# Tuning a nanobody against a Bacillaceae exosporium protein

The target is a Bacillaceae protein annotated as exosporium leader peptide, possibly one domain of it: MSEENGFDSHGILNSAALDSNSIGPTLPPIPPFTLPSGPTGATGITGPMGATGSTGPTEPVPQSAFRAENPTSQSITEISTKVLFPTPIFDLNSEYDPLNSTFIPKQSGIYSIIASVVPFPDTPTIDQKFILLINVNGNPIERVDNYRENFNVNTVLMGTTASTIYRLNAGDTVEVFASFAGDTGTTVSGTNLNFFAAARFPSQ

The starting binder is a nanobody: EVKLVESGGGLVQPGGSLRLSCAASGSVSSIFVMGWYRQTPGKQRDLVADISIHRKTNYGDSVKGRFTISRDNTKNTVYLQMNSLKPEDTAVYYCYGLQPFEPAYWGQGTQVTVSS

Here is the predicted structure of the unmutated complex.
């Protein structure tokens, strides 16, 4: 266990491996003992010797971005309800919980947050209002109201996007909520229609 | 690609009943909203009733309590039971359907005539 890798509790791995017995010596190169580790860039690279003469290497902050979708439909009522996005498309820092449709950042920072939902009301021949919220720790921090008057229109789509740039702390919960005002309805099923995504801006 | 075909129109005396049907063909999925508009001569089309894929109904004021809309999602078919018919219900009745991302679909219309 090298002090830096093993001591920092980042190393998981390393022991034993064995089969080689068949031929004699006591130890095998059994496979699982493989490896060091992707320490590669992490340990082998001294920090950049930038033109400024910066101090020694620092650990890079992991990239943070995710996108999740819901390819199926979900009923939406007059009661504000968490919109589910059970299908992760990518999650660079393991920050998205698809079972609860909750983004939980691991680092504090400034985040771009986007939610997009395509609803279809049950009663498209009356005036419609669809409300989309981005909630942080249960509190709305972005709200979009999409209002449509009935004009005998041929197509009733209320595709709605809430987007913001917001400071989050590590461990905050970020979730999407929606409701209709005065009606019920559903999200429209399909690929790329209903998604939830965020990314952290670079920081030092 | 979706076609709507109405049936069940005709002539009836005041107080009588008719049942309209409208079947959608050319779609592989249930139509999100189906319903009926009617047009009297010289007037714009008025909503009669519609019903969502979740069976939520909506009625025009002049037909509430007399007309009942229903649907069979497996057949992509909507039905309008018209009871207690009045001369002012005389109109061409047009089936319509709404799907996400598509213009509304309209049938060719069926005549309903209520006269003594």
């Amino acid at each position: 266990m090298s002090e830096e890798n093993g001591f920092d509790s980042h190393g998981i791995l390393n022991s034993a491996a064995l089969d080689s017995n068949s031929i004699g010596p006591t130890l095998p190169p059994i496979p699982p003992f493989t490896l060091p580790s992707g320490p590669t860039g992490a340990t082998g690279i001294t920090g950049p010797m930038g033109a400024t003469g910066s101090t020694g290497p620092t650990e890079p902050v992991p990239q943070s971005a995710f996108r999740a979708e819901n390819p199926t439909s979900q009923s939406i009522t007059e009661i504000s309800t968490k919109v589910l996005f059970p299908t992760p498309i990518f999650d660079l820092n393991s920050e998205y919980d698809p079972l609860n449709s909750t983004f939980i950042p691991k680092q504090s920072g400034i985040y771009s947050i986007i939610a997009s939902v395509v609803p279809f009301p049950d009663t498209p021949t009356i005036d419609q209002k669809f409300i989309l919220l981005i909630n942080v720790n249960g509190n709305p921090i972005e709200r979009v109201d999409n209002y449509r008057e009935n004009f005998n229109v041929n197509t009733v789509l209320m595709g709605t996007t809430a987007s913001t740039i917001y400071r989050l702390n590590a461990g905050d919960t970020v979730e999407v909520f929606a409701s209709f005002a005065g009606d019920t309805g559903t999200t429209v099923s399909g690929t790329n229609l209903n998604f939830f995504a965020a990314a952290r801006f670079p920081s030092q | 690609e979706v076609k709507l075909v109405e049936s069940g129109g005709g002539l009836v005396q005041p107080g009588g009943s008719l049942r309209l049907s409208c079947a959608a063909s050319g779609s592989v999925s249930s139509i999100f909203v189906m319903g009926w508009y009617r047009q009297t001569p010289g007037k714009q089309r008025d909503l009669v009733a519609d019903i969502s894929i979740h069976r939520k109904t909506n009625y025009g004021d002049s037909v509430k309590g007399r007309f009942t809309i229903s649907r069979d999602n497996t057949k992509n078919t909507v039905y309008l039971q018209m009871n207690s018919l009045k001369p002012e219900d005389t109109a061409v009745y047009y089936c319509y359907g709404l799907q996400p991302f598509e213009p509304a679909y309209w049938g060719q219309g069926t005549q309903v005539t209520v006269s003594s």

Numbering is sequential along each chain, not an antibody scheme. All structures and binding changes here are computed predictions, not measurements.

The site has two characters. Target F120, V118, L157, V188 and L193 form a hydrophobic patch, covered by binder F32 in CDR1 and P100 and F101 in CDR3. Nearby target loops offer polar D122, T125 and D183 to CDR2. Each mutant is built on the best design so far, the working design.

## P100D

What happens when a CDR3 proline becomes an acid?

Result: Predicted affinity is far lower. Binder P100 rests on target F120 and V188, and the mutant cannot be placed reliably. Burying a charge on this patch is probably costly.

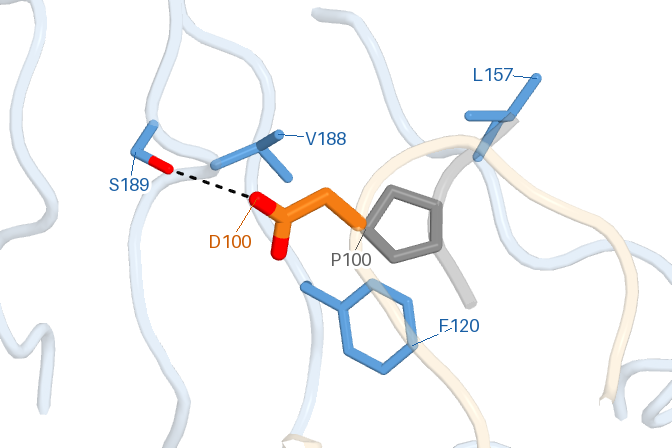
P100D near target F120 and V188, with the old side chain gray, the new one orange and target residues blue. The close-ups each come from a single predicted structure, whose polar contacts are dashed; the text goes by what most predictions agree on, which may be fewer bonds.

## S52N + Y96L + P100Y

How does tyrosine fare there, alongside two other mutations?

Result: The set is expected to hurt. Binder Y100 keeps proline's partners, N52 still hydrogen-bonds to target D122, and L96 reaches target V153. Binder K56 gains a salt bridge to target D122, but H54 loses target D122 and T186, which may outweigh the gains.

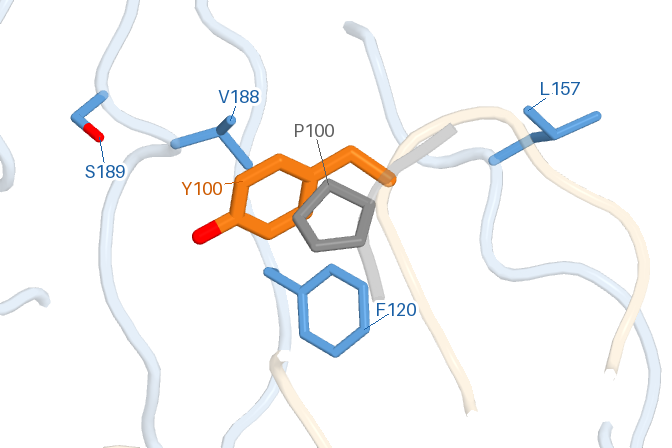
P100Y beside target F120 and V188.

## K56Y

Can an aromatic ring replace this CDR2 lysine?

Result: K56Y is predicted to destabilize the complex severely. Lysine makes a salt bridge with target D183 and a hydrogen bond to T184. Tyrosine yields no dependable pose, suggesting that the charge or the slim shape matters.

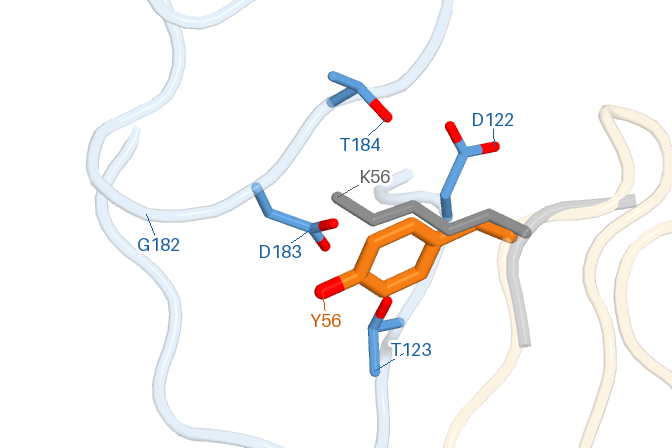
K56Y laid onto the earlier pose, near target D122, D183 and T184.

## N58H

What does histidine do further along CDR2?

Result: Predicted affinity is higher, and N58H enters the working design. Like asparagine, histidine touches target T123 and hydrogen-bonds to T125, but it also reaches I126. The ring seems to add packing without sacrificing polar contact.

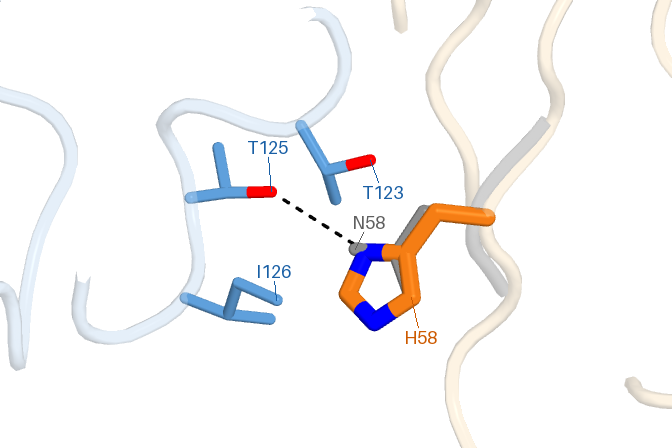
N58H with target T123, T125 and I126.

## F32L + V33I + F101Y

How do conservative swaps in CDR1 and CDR3 behave?

Result: Together they are expected to hurt badly. Binder I33 adds target F120 and D122, L32 loses target T186, and Y101 trades target V118 for L157. Binder D50 also loses its hydrogen bond to target T125. No single mutation can be blamed.

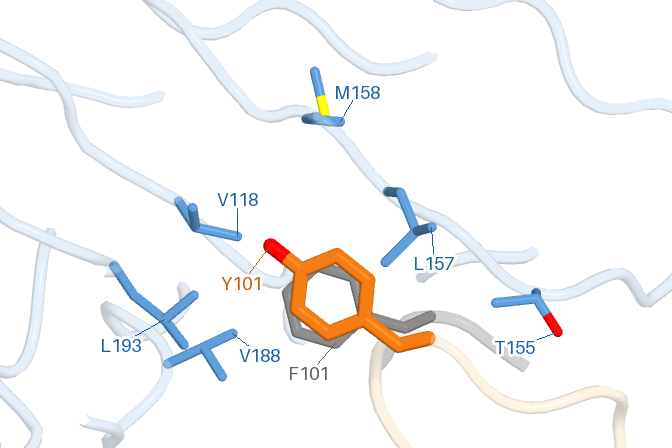
F101Y among target V118, L157 and L193.

## F32N + L98Y + F101Y

What if three hydrophobic contacts gain polar groups?

Result: Predicted affinity drops sharply. Binder L98 normally lies against target P124, V153 and V156, while both phenylalanines cover the hydrophobic patch. No convincing pose emerges, perhaps because of added polarity or crowding.

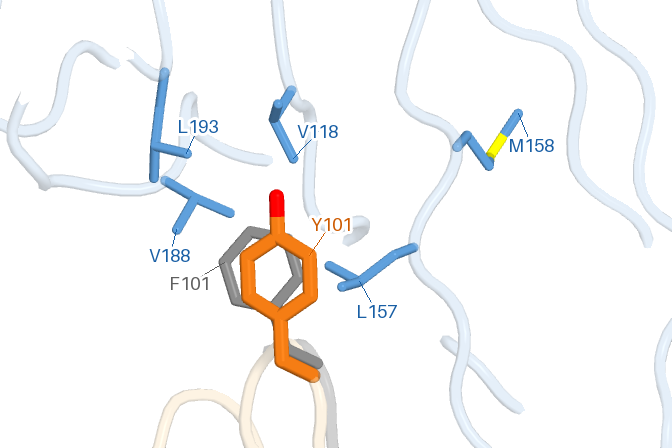
F101Y near target V118, V188 and L193.

## F32I + L98T + P103E

And smaller side chains at 32 and 98, with an acid at 103?

Result: This is predicted to be strongly destabilizing. The mutant's placement is uncertain. Binder P103 only grazes target T155, so lost packing at 32 and 98 is a plausible cause, though removing proline could also loosen CDR3.

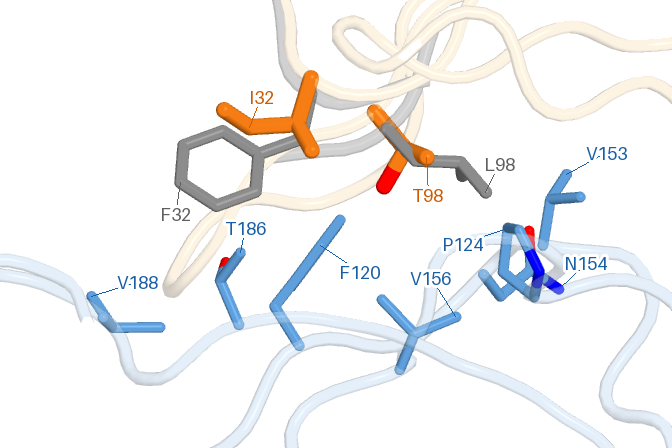
L98T and F32I with target F120, P124 and V153.

## F32W + D50S + K56H

What comes of enlarging a CDR1 ring while removing CDR2 charges?

Result: Predicted affinity is lower. Binder W32 spreads onto target T187 and V188, but the salt bridge to target D183 disappears, as do the hydrogen bonds from binder 50 and 58 to target T125. The new packing apparently cannot compensate.

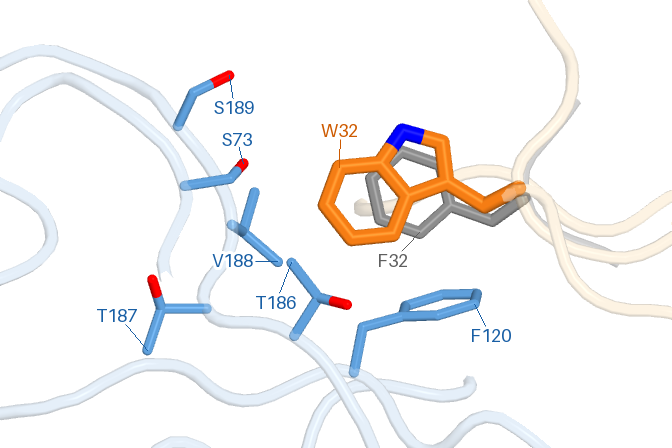
F32W near target F120, T186, T187 and V188.

## S52I

Can a CDR2 serine give way to isoleucine?

Result: S52I is expected to hurt greatly. Serine hydrogen-bonds to target D122, whereas the mutant has no credible pose. A bulky hydrocarbon cannot make that bond and may crowd the loop.

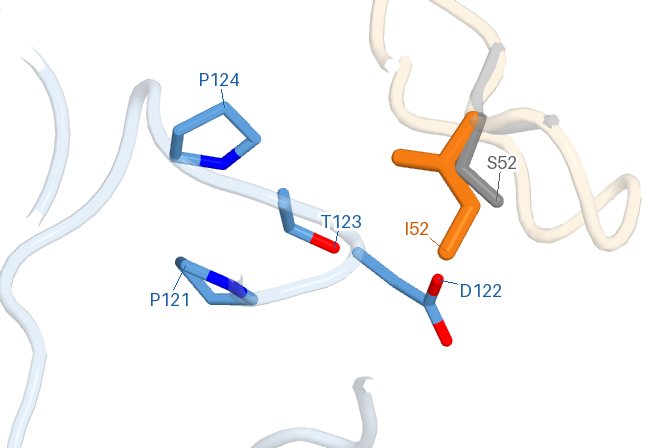
S52I laid onto the earlier pose, beside target D122 and P124.

## H58N + L98A + F101L

What if 58 reverts and two CDR3 side chains shrink?

Result: The combination is predicted to destabilize the complex. Binder N58 gives up target I126, A98 only brushes the surface, and L101 exchanges target V118 for L157 and V188. Thinner packing is a likely explanation.

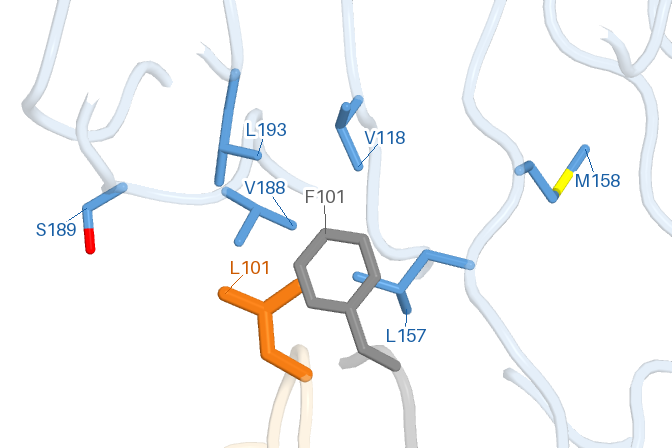
F101L among target V118, L157, V188 and L193.

## H54R + Y96F + E102R

How do two new arginines and one less hydroxyl fare?

Result: They are expected to help, and all three mutations join the working design. In CDR2, R54 replaces histidine's hydrogen bond to target D122 with a salt bridge and bonds to the backbone of target G185. In CDR3, F96 keeps target T125 but loses V153, while R102 stays peripheral. Binder L47 and D50 also settle against target T125. The charge pair is an appealing explanation, but is not tested alone.

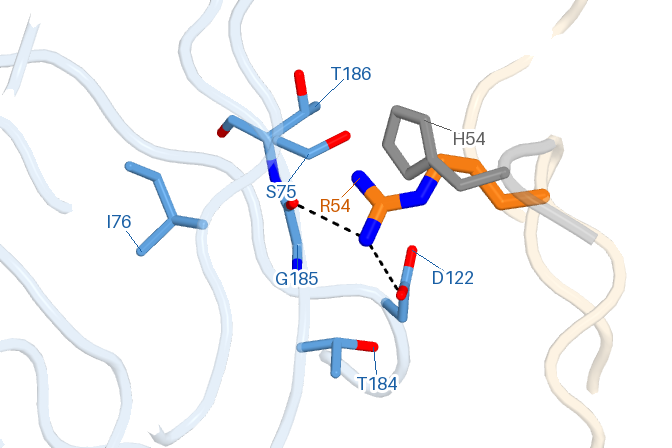
H54R with target D122, G185 and T186.

## F101L

What does leucine at 101 do by itself?

Result: Predicted affinity falls. Phenylalanine nestles against target V118, L157 and L193, while leucine only skims V156 and L157. Hydrophobicity alone seems insufficient without the ring's size and shape.

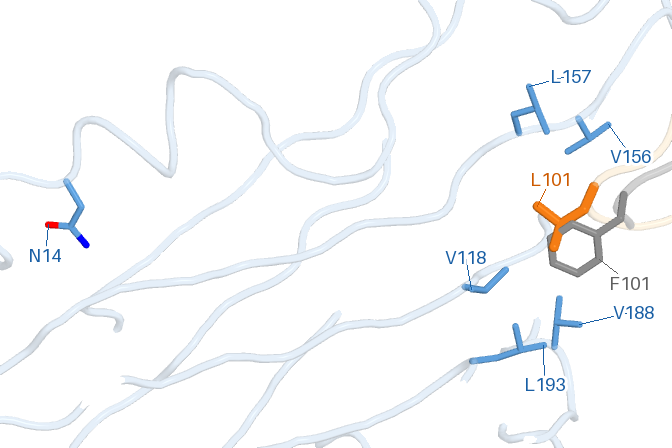
F101L near target V118, V156, L157 and L193.

## L98F + P100M + P103K

Suppose CDR3 gains a ring and exchanges both prolines?

Result: A large loss of affinity is predicted. Binder L98 and P100 ordinarily sit on hydrophobic target residues, including V153 and F120. The mutant gives no trustworthy structure, so crowding and a floppier loop remain guesses.

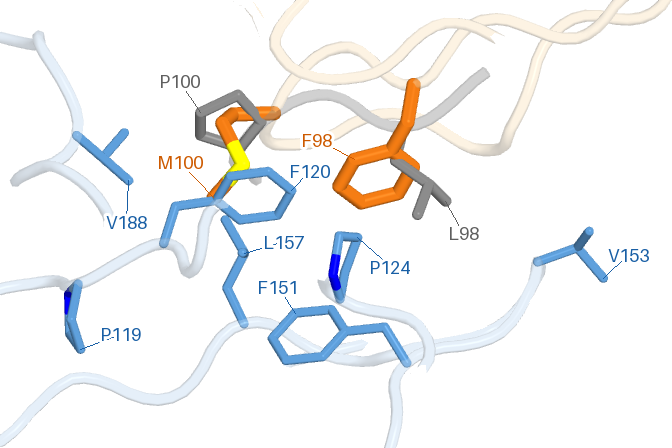
P100M and L98F with target F120, P124, V153 and V188.

## S52N

How does asparagine at 52 behave alone?

Result: Predicted affinity is about the same, so serine stays. Asparagine preserves the hydrogen bond to target D122, although binder R54 loses its bond to target G185. Set beside S52I, this suggests that the position needs a compact hydrogen-bond donor.

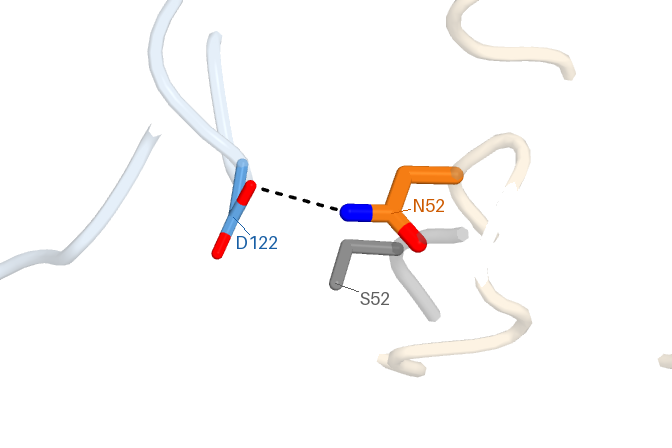
S52N beside target D122.

## S29G + F32P + Q99V

What about glycine and proline in CDR1, with valine in CDR3?

Result: No real change in binding is expected, and the set is not kept. Binder P32 contacts target F120 as phenylalanine does. Before and after, binder 29 has no lasting contact and 99 only grazes target F120.

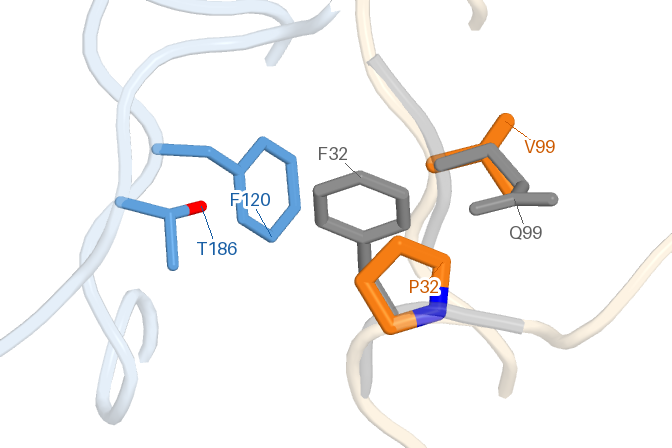
F32P and Q99V near target F120 and T186.

## F32W + S52Y + R54K

What follows from large rings at 32 and 52, plus lysine at 54?

Result: Predicted affinity is much lower. Binder S52 and R54 both hold target D122 in the working design, and the mutant finds no reliable pose. Tyrosine may be too large at 52, though the other mutations could contribute.

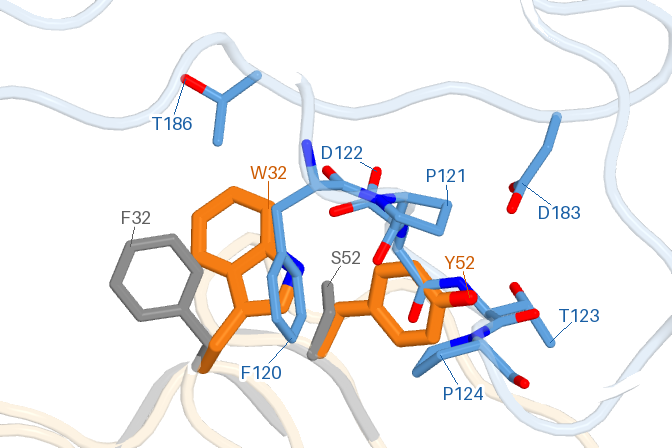
S52Y and F32W laid onto the earlier pose, near target F120 and D122.

## F32P + I53S + Q99V

What if F32P and Q99V come with a serine in CDR2?

Result: This set is predicted to stabilize the complex and is carried forward. Binder P32 still meets target F120, V99 hardly touches it, and 53 has no steady contact either way. Elsewhere, binder Y37 gains a hydrogen bond to target N152, F101 gains target V188, and F96 loses target T125. The mutated residues' own contacts do not explain the benefit, which may be indirect.

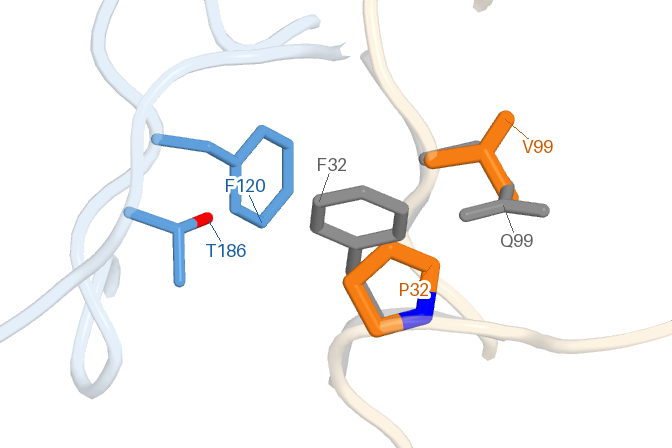
F32P and Q99V with target F120 and T186.

## The final design

The best design carries F32P + I53S + H54R + N58H + Y96F + Q99V + E102R: EVKLVESGGGLVQPGGSLRLSCAASGSVSSIPVMGWYRQTPGKQRDLVADISSRRKTHYGDSVKGRFTISRDNTKNTVYLQMNSLKPEDTAVYYCFGLVPFRPAYWGQGTQVTVSS

Its predicted affinity is far higher than the starting nanobody's, and its interface is modelled with confidence.

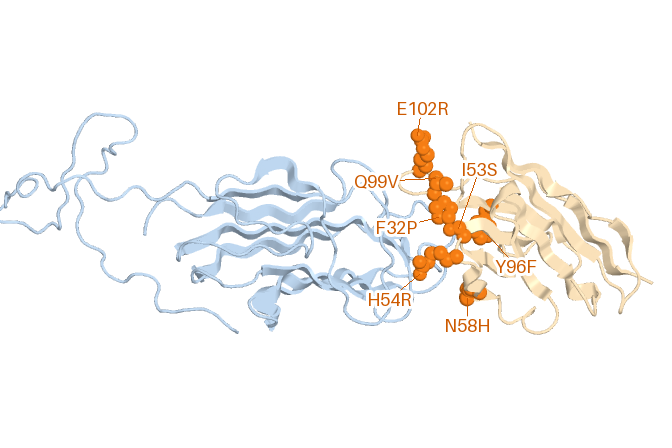
The final complex, with the target pale blue, the binder pale orange and mutated side chains as orange spheres.

## What this target wants

In CDR2, the predictions favor polar partners for the target's loops: serine or asparagine at 52 and arginine at 54 for target D122, lysine at 56 for target D183, and aspartate at 50 and histidine at 58 for target T125, with the histidine also reaching I126.

In CDR3, they favor well-fitted hydrophobic side chains: L98 on target P124 and V153, P100 on target F120 and V188, and F101 on target V118, V188 and L193. In CDR1, either phenylalanine or proline at 32 can cover target F120.

The predictions argue against an acid at binder 100, hydrophobic bulk at 52, tyrosine at 56 and leucine at 101. Mutants that replace L98 or put tyrosine at 101 also fare poorly, though those changes appear only in combinations.